# Mutating a minibinder against a YbjN domain-containing protein

The surface in question lies on a YbjN domain-containing protein from Sphingomonas parva, where helices, strands and loops bring acidic, polar and nonpolar side chains together. A 63-residue minibinder covers it with two helices joined by a loop. All structures and changes in binding described here are computed, not measured.

Target sequence: MIFATALFAWLTLAGTPDAREEAIRSTQGDVEGYAYDTNVGLRRNGVTWGIVDAVGAGRCRTKFLLEEDHAVTVDWSAVTGVRGVKYEVELLARKPADTVAFELDLEDQARNFGEVFAYLVDACRG

Starting binder: NDLVERYLEQSEQLVEEYVRALERAERSDADEEEVEEALDRIEASDRRFLPKLKRALERELAQ

In silico complex, binder last:
Amino acid sequence: MIFATALFAWLTLAGTPDAREEAIRSTQGDVEGYAYDTNVGLRRNGVTWGIVDAVGAGRCRTKFLLEEDHAVTVDWSAVTGVRGVKYEVELLARKPADTVAFELDLEDQARNFGEVFAYLVDACRG
Amino acid sequence: NDLVERYLEQSEQLVEEYVRALERAERSDADEEEVEEALDRIEASDRRFLPKLKRALERELAQ
């Protein structure tokens, strides 16, 4: 019980403005790296496109570059939930048309993406 | 780069999942939907890879 000191210190740091902004920057960077390094698709409105890269589009915004010069920008502060099912991670939105899903080759990849997305969504909501 | 190597490793895992789905379908008279889903994932993975490789090469050349 008393060995929660490191966790408590981490939670305290994550609650400060500077620590939160660094967590956002760092986690957006992780998302960009994962999207670039991983064979992953993005589905929106029933159509799936391969993700070829991702770049930052400002604080709490990630632009996913897709095949055939398509792109989708995700505003992490507007995401209402992150739901993982088997090979997919869904980013829920208030409007159903804004919901997107990420399609992964392997279940552990979907789990890893879901964890990173959930952390970023929490950090971006404030 | 590690992208090609990672793709090959993931492709091997996808093929293994397909083989196991085939074995389950033969042993139990199970629904063959699982086999079709495994094939669809292989096809999707293959389709996505070439545009991604192209983007990776473009980024190398831009540096």

Each trial mutates the template, the best binder so far, and is judged against it.

## Trial 1: Leu14Ala

Problem. Leu14, on the binder's first helix, rests against the target's Asp105. How does Leu14Ala look for predicted binding?

Solution. Unremarkable, with binding about unchanged, so the template stays. Ala14 only grazes the target's Leu106. The binder's Gln10 gains hydrogen bonds to the target's Asn39 backbone and Gln109, while its Arg6 loses one to the Asp37 backbone. Such shifts may offset the smaller side chain.

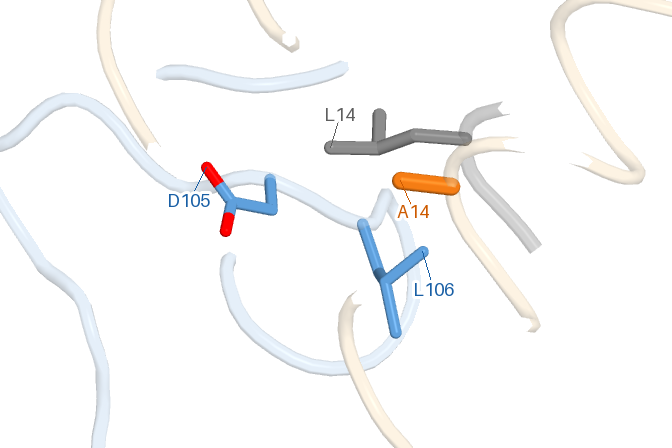
Leu14Ala near the target's Asp105 and Leu106, with the old side chain gray, the new one orange and target residues blue. Dashes in these pictures mark polar contacts in a single prediction; the text follows the consensus of the predictions, so the two can differ.

## Trial 2: Gln10Leu and Arg59Glu

Problem. Gln10, on the first helix, brushes the target's Asn39, Asp105, Leu106 and Gln109. Arg59, on the second, lies against the target's Tyr36 and forms a salt bridge with Asp53. Claim: the Gln10Leu, Arg59Glu variant is predicted to bind better than the template. Agree or disagree?

Solution. Disagree; it is predicted to bind far worse and is dropped. The model cannot place it reliably. Glutamate would put a negative charge beside Asp53, a plausible cause, though neither mutation is tested alone.

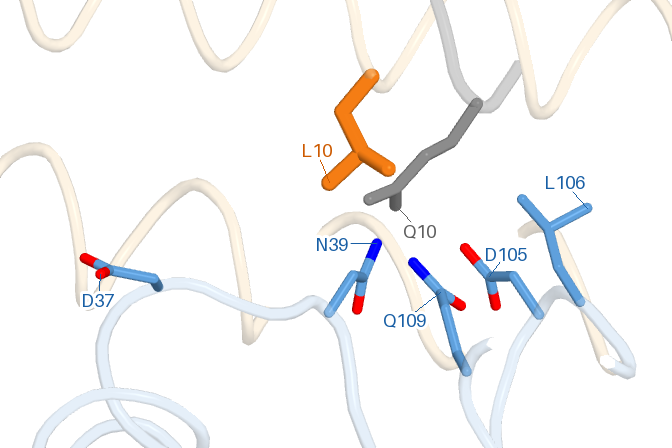
Gln10Leu, overlaid on the template's pose, with the target's Asp37, Asn39, Asp105, Leu106 and Gln109.

## Trial 3: Ser45Thr and Arg59Val

Problem. Ser45, on the second helix, hydrogen-bonds to the target's Asn39 and Asp105, while Arg59 engages Tyr36 and Asp53. Would Ser45Thr with Arg59Val make the binder better?

Solution. Probably not; predicted binding is far worse, with no dependable pose, and the template stays. Threonine's extra methyl group might crowd a tight polar site, and valine cannot form a salt bridge. Either could be responsible.

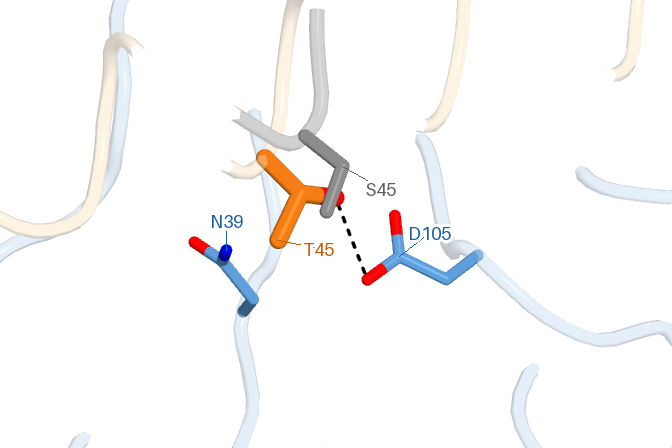
Ser45Thr with the target's Asn39 and Asp105.

## Trial 4: Arg41Lys, Arg55Tyr and Arg59Ala

Problem. On the second helix, Arg41 lies against the target's Tyr87 and hydrogen-bonds to it. Arg55 and Arg59 both form salt bridges with the target's Asp53, resting on Val52 and Tyr36 respectively. How should the Arg41Lys, Arg55Tyr, Arg59Ala variant be ranked against the template?

Solution. Far below it in predicted binding, so it is discarded. Its position on the target is uncertain. Removing both positive partners of Asp53 may be costly, but the effect cannot be separated from that of Arg41Lys.

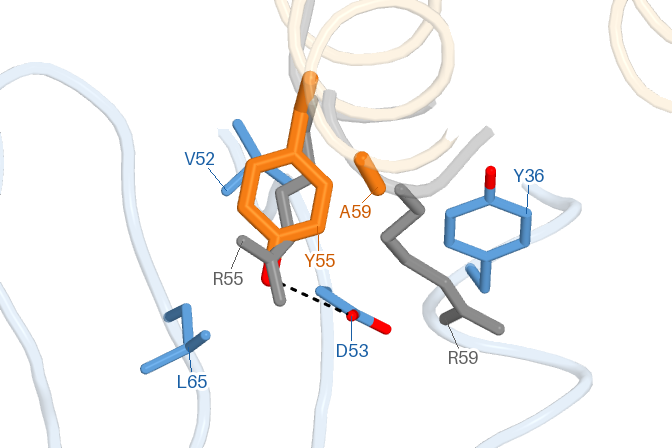
Arg55Tyr and Arg59Ala with the target's Tyr36, Val52, Asp53 and Leu65.

## Trial 5: Gln10Lys, Gln13Met and Phe49Asn

Problem. Gln10 makes only glancing contacts, and nearby Gln13 leans on the target's Leu106. Phe49, on the second helix, skims the target's Asn39. How do Gln10Lys, Gln13Met and Phe49Asn together look for binding?

Solution. Unremarkable: predicted binding is about the same, and none is kept. Asn49 hydrogen-bonds to Asn39, but Lys10 merely brushes the target's Asp37 and Met13 has no lasting contact. The binder's Arg6 and Lys52 also lose some contacts, so gains and losses may cancel.

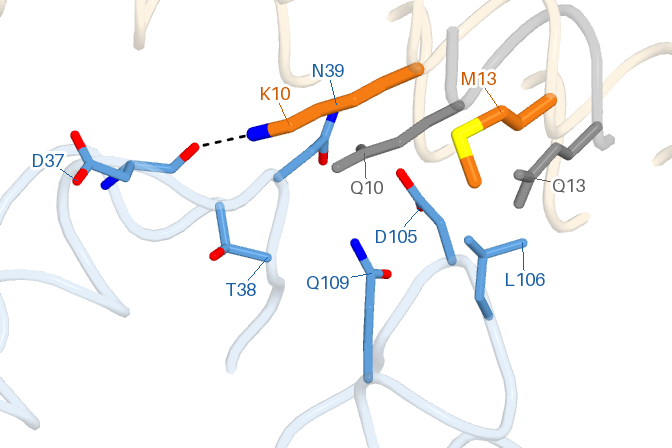
Gln10Lys and Gln13Met with the target's Asp37, Thr38, Asn39, Asp105, Leu106 and Gln109.

## Trial 6: Arg41Phe

Problem. Arg41 offers the target's Tyr87 both a surface to rest on and a hydrogen bond. Claim: the Arg41Phe variant is predicted to be a better binder. Agree or disagree?

Solution. Disagree; predicted binding is far worse, and arginine stays. No trustworthy pose emerges. Two aromatic rings can stack, but phenylalanine lacks arginine's reach, charge and hydrogen-bond donors, some combination of which this site seems to need.

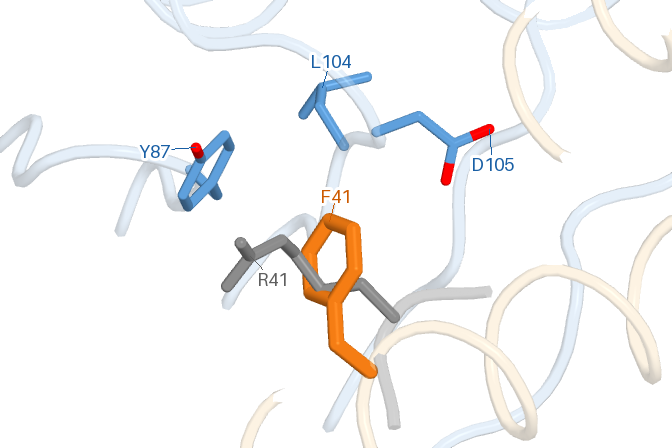
Arg41Phe with the target's Tyr87, Leu104 and Asp105.

## Trial 7: Pro51Arg

Problem. Pro51, within the second helix, sits against the target's Glu67. Would Pro51Arg make the binder better?

Solution. Probably not; it is predicted to be far worse and is dropped. Arginine beside glutamate suggests a salt bridge, yet the model finds no settled placement for the binder. Proline may bend the helix usefully, or the space may suit only a compact residue.

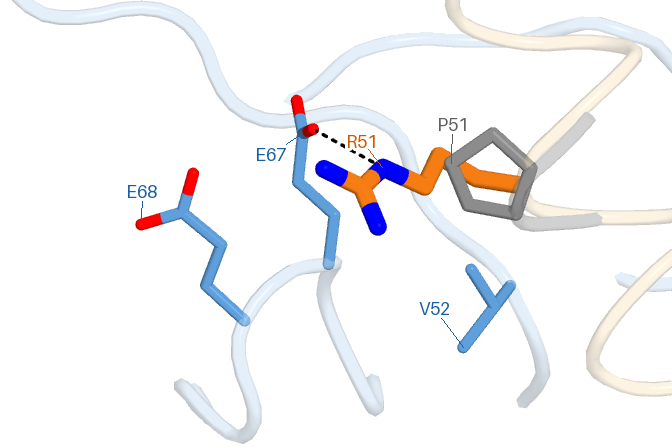
Pro51Arg with the target's Val52, Glu67 and Glu68.

## Trial 8: Gln10Val

Problem. Gln10 lightly touches the target's Asn39, Asp105, Leu106 and Gln109. How should Gln10Val be ranked against the template?

Solution. Above it in predicted binding, and it becomes the template. Val10 nestles against Asp105 and Leu106. The binder's Arg48 gains contact with Asn39, although its Glu17 loses a hydrogen bond to the target's Tyr87. A compact nonpolar side chain probably fits this spot better than a long polar one. Leucine's earlier result is no clean comparison, since it came with Arg59Glu.

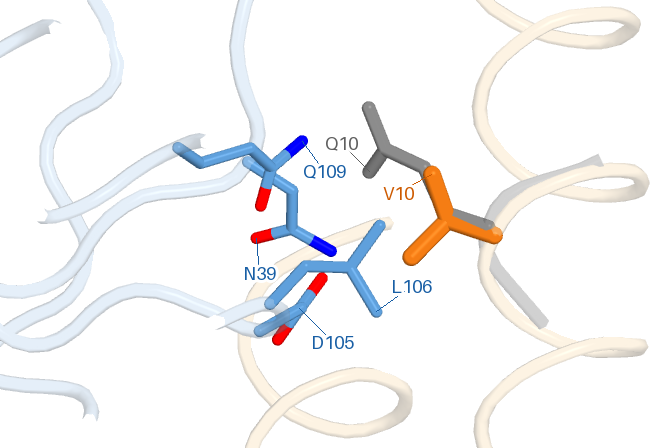
Gln10Val with the target's Asn39, Asp105, Leu106 and Gln109.

## Trial 9: Tyr7Gln

Problem. Tyr7, on the first helix, just reaches the target's Asn39. How does Tyr7Gln look for binding?

Solution. Promising: predicted binding improves, and Gln7 joins the template. It hydrogen-bonds to Asn39, and the binder's Glu17 recovers its bond to the target's Tyr87. A flexible amide, able to donate and accept hydrogen bonds, likely suits asparagine better than a bulky ring does.

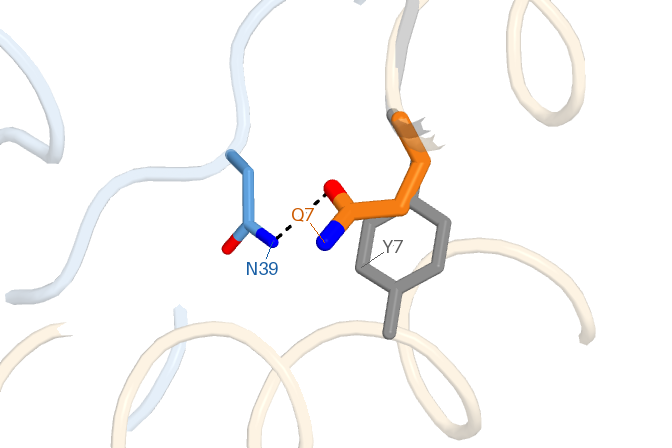
Tyr7Gln with the target's Asn39.

## Trial 10: Ser11Gln, Glu43Leu and Arg55His

Problem. Ser11 and Glu43, one on each helix, make no sustained contact with the target. Arg55 lies against the target's Val52 and pairs with Asp53. Claim: the Ser11Gln, Glu43Leu, Arg55His variant is predicted to bind better. Agree or disagree?

Solution. Agree, it is predicted to bind better, and all three are carried forward. His55 still rests on Val52 and Asp53, with a hydrogen bond replacing the salt bridge. The binder's Leu3 and Leu14 gain contact with the target's Asp37 and Leu106 respectively. Gln11 and Leu43 stay clear of the target but might steady the helices, so no single mutation earns the credit.

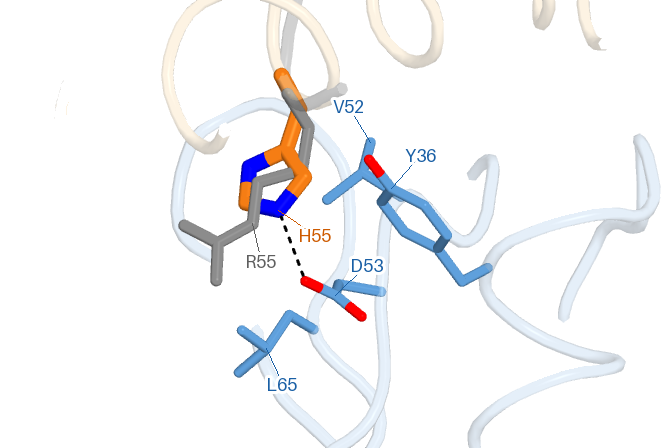
Arg55His with the target's Tyr36, Val52, Asp53 and Leu65.

## Trial 11: Val15Ile

Problem. Val15, on the first helix, has no regular contact with the target. Would Val15Ile make the binder better?

Solution. Probably not; predicted binding looks unchanged, and valine stays. Ile15 is also away from the interface, where one extra carbon apparently matters little.

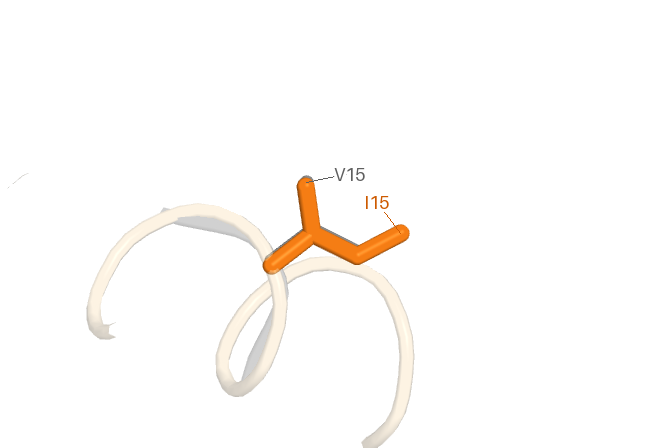
Val15Ile, with no target residue close enough to draw.

## Trial 12: Ser28Gly and Ala30Gly

Problem. Ser28 and Ala30 lie in the binder's loop, away from the target. How should the Ser28Gly, Ala30Gly variant be ranked against the template?

Solution. Above it in predicted binding, so both glycines are kept. Neither engages the target, and the contacts do not explain the gain. Glycine's backbone freedom may ease the turn between the helices.

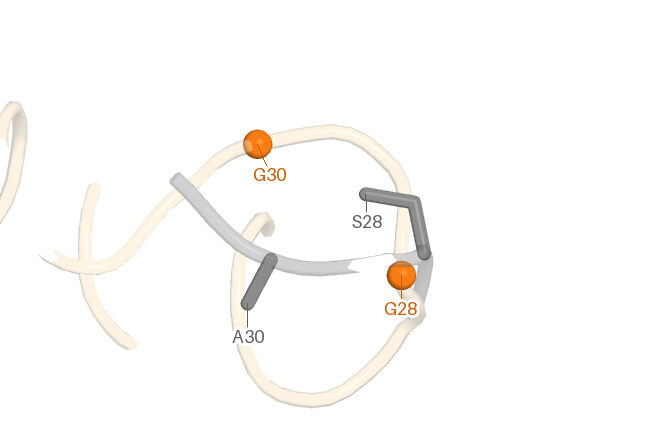
Ser28Gly and Ala30Gly, with no target residue close enough to draw.

## Trial 13: Arg6Glu, Glu17Lys and Ala56Leu

Problem. On the first helix, Arg6 forms a salt bridge and a backbone hydrogen bond with the target's Asp37, and Glu17 hydrogen-bonds to Tyr87. On the second, Ala56 touches the target's Tyr36. How do Arg6Glu, Glu17Lys and Ala56Leu together look for binding?

Solution. Poor; predicted binding deteriorates, and the template stays. Glu6 leaves Asp37 and only grazes the target's Gln109, Lys17 hardly meets Tyr87, and Leu56 keeps the Tyr36 contact. The two charge reversals are the likelier causes, since both break polar bonds, but neither is isolated.

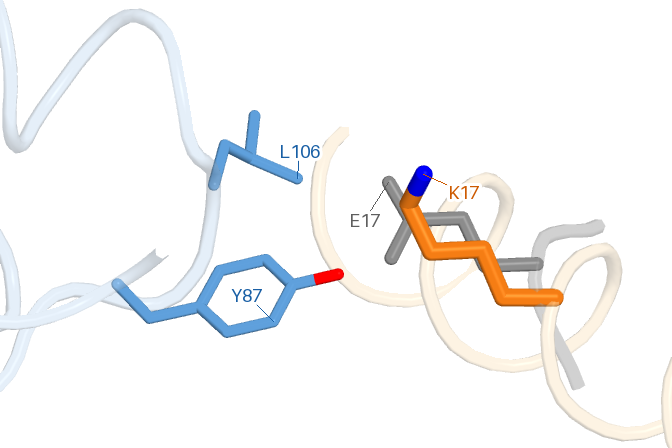
Glu17Lys with the target's Tyr87 and Leu106.

## Trial 14: Lys52Asn

Problem. Lys52, on the second helix, hydrogen-bonds to the backbone of the target's Ala35, Tyr36, Thr38 and Ile51, and lies along Thr38 and Asn39. Claim: the Lys52Asn variant is predicted to bind better. Agree or disagree?

Solution. Disagree; it is predicted to bind worse, and lysine is retained. Asn52 makes only faint contacts and none of those bonds. Lysine probably succeeds by reaching far enough to set its positive tip among backbone carbonyl oxygens, which a short, neutral amide cannot do.

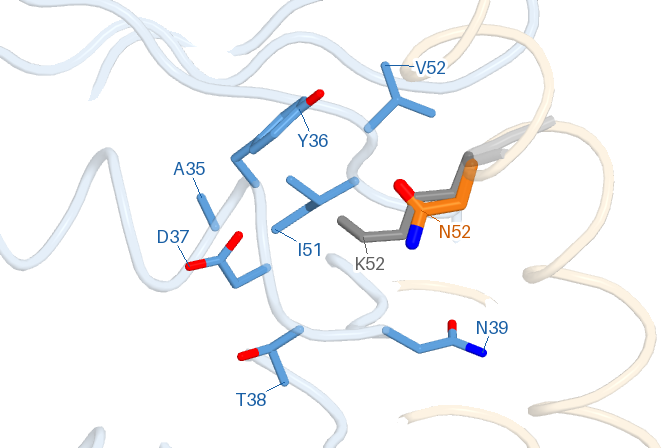
Lys52Asn with the target's Ala35, Tyr36, Asp37, Thr38, Asn39, Ile51 and Val52.

## Trial 15: Arg41Met and Arg48Ile

Problem. Arg41 engages the target's Tyr87. Arg48, further along the same helix, lies across the target's Asn39, Val40 and Gly50, hydrogen-bonding to Asn39 and forming a salt bridge with Asp105. Would Arg41Met with Arg48Ile make the binder better?

Solution. Probably not; predicted binding is far worse, and both are rejected. Met41 touches Tyr87 and Asp105, and Ile48 touches Asn39 and Gly50, but the arginines' polar bonds are gone. The binder's Glu17 and Ser45 backbone lose hydrogen bonds too. Nonpolar contact seems an inadequate substitute, though each mutation's share is unknown.

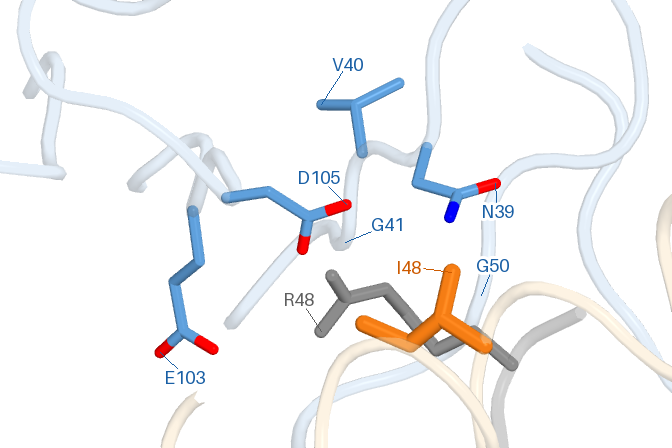
Arg48Ile with the target's Asn39, Val40, Gly41, Gly50, Glu103 and Asp105.

## Trial 16: Phe49His and Lys52Leu

Problem. Phe49 skims the target's Asn39, while Lys52 bonds to the surrounding target backbone. How should the Phe49His, Lys52Leu variant be ranked against the template?

Solution. Far below it in predicted binding, so the template stays. His49 touches Asn39 just as lightly. Leu52 rests on the target's Asn39 and Val52 without hydrogen bonds, and the binder's Glu17 loses its bond to Tyr87. Given the Lys52Asn result, losing lysine is probably a major cause, though histidine may contribute.

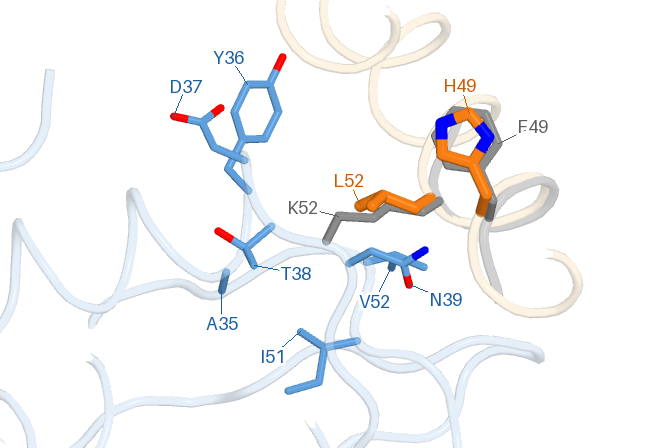
Lys52Leu and Phe49His with the target's Ala35, Tyr36, Asp37, Thr38, Asn39, Ile51 and Val52.

## Trial 17: His55Ser

Problem. His55 rests on the target's Val52 and Asp53 and hydrogen-bonds to the latter. How does His55Ser look for binding?

Solution. Poor; predicted binding weakens, and histidine stays. Ser55 keeps the Val52 contact but loses Asp53. Serine is probably too short to span a gap that both arginine and histidine bridge.

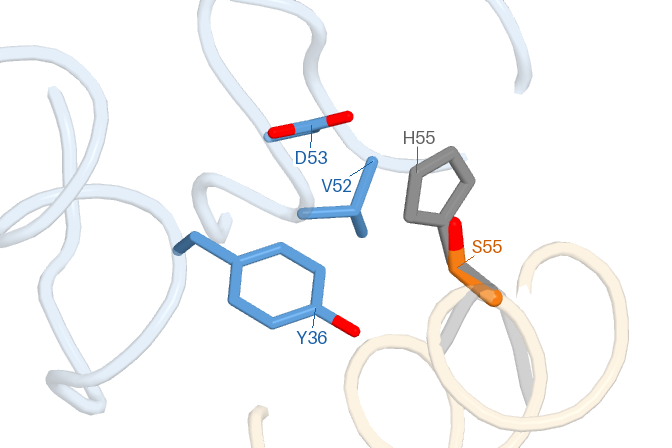
His55Ser with the target's Tyr36, Val52 and Asp53.

## The resulting binder

The best design is the template from trial 12, carrying Tyr7Gln, Gln10Val, Ser11Gln, Ser28Gly, Ala30Gly, Glu43Leu and Arg55His. It is predicted to bind far better than the starting binder. Its interface is modelled with confidence and also includes a salt bridge from the binder's Arg47 to the target's Glu67.

Final binder: NDLVERQLEVQEQLVEEYVRALERAERGDGDEEEVEEALDRILASDRRFLPKLKHALERELAQ

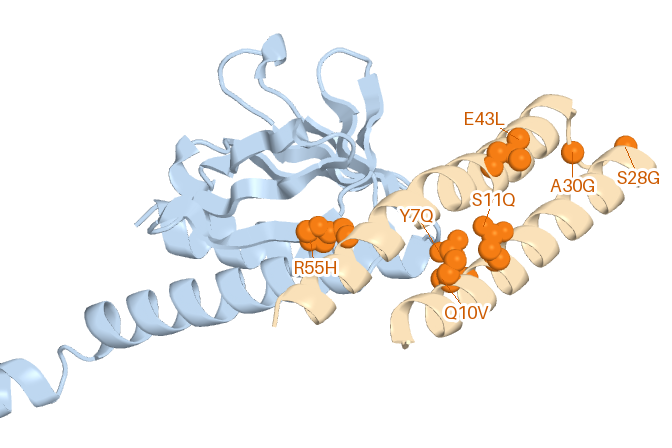
The whole final complex, with the target pale blue, the binder pale orange and side chains that differ from the start as orange spheres.

## What this target wants

The predictions favor a second helix that presents long, positive side chains to a polar, acidic surface. Single mutations support keeping the binder's Lys52 against the target's backbone and Arg41 against Tyr87, along with compact Pro51 beside Glu67. Position 55 appears to need a hydrogen-bond donor long enough to reach the target's Asp53. The binder's Ser45 and Arg48, at Asn39 and Asp105, and Arg59, at Tyr36 and Asp53, also look worth keeping, although they change only alongside other residues.

On the first helix, the predictions favor glutamine at position 7 for the target's Asn39 and small, nonpolar valine at position 10 for the surface around Asp105. Arg6 and Glu17 supply polar bonds to the target's Asp37 and Tyr87. Positions 14 and 15 tolerate the substitutions tried, and the pair of loop glycines helps without touching the target.

The predictions argue against reversing paired charges, shortening side chains that reach polar partners, and trading hydrogen bonds for nonpolar contact. They also caution against adding a positive charge merely because an acidic target residue is nearby.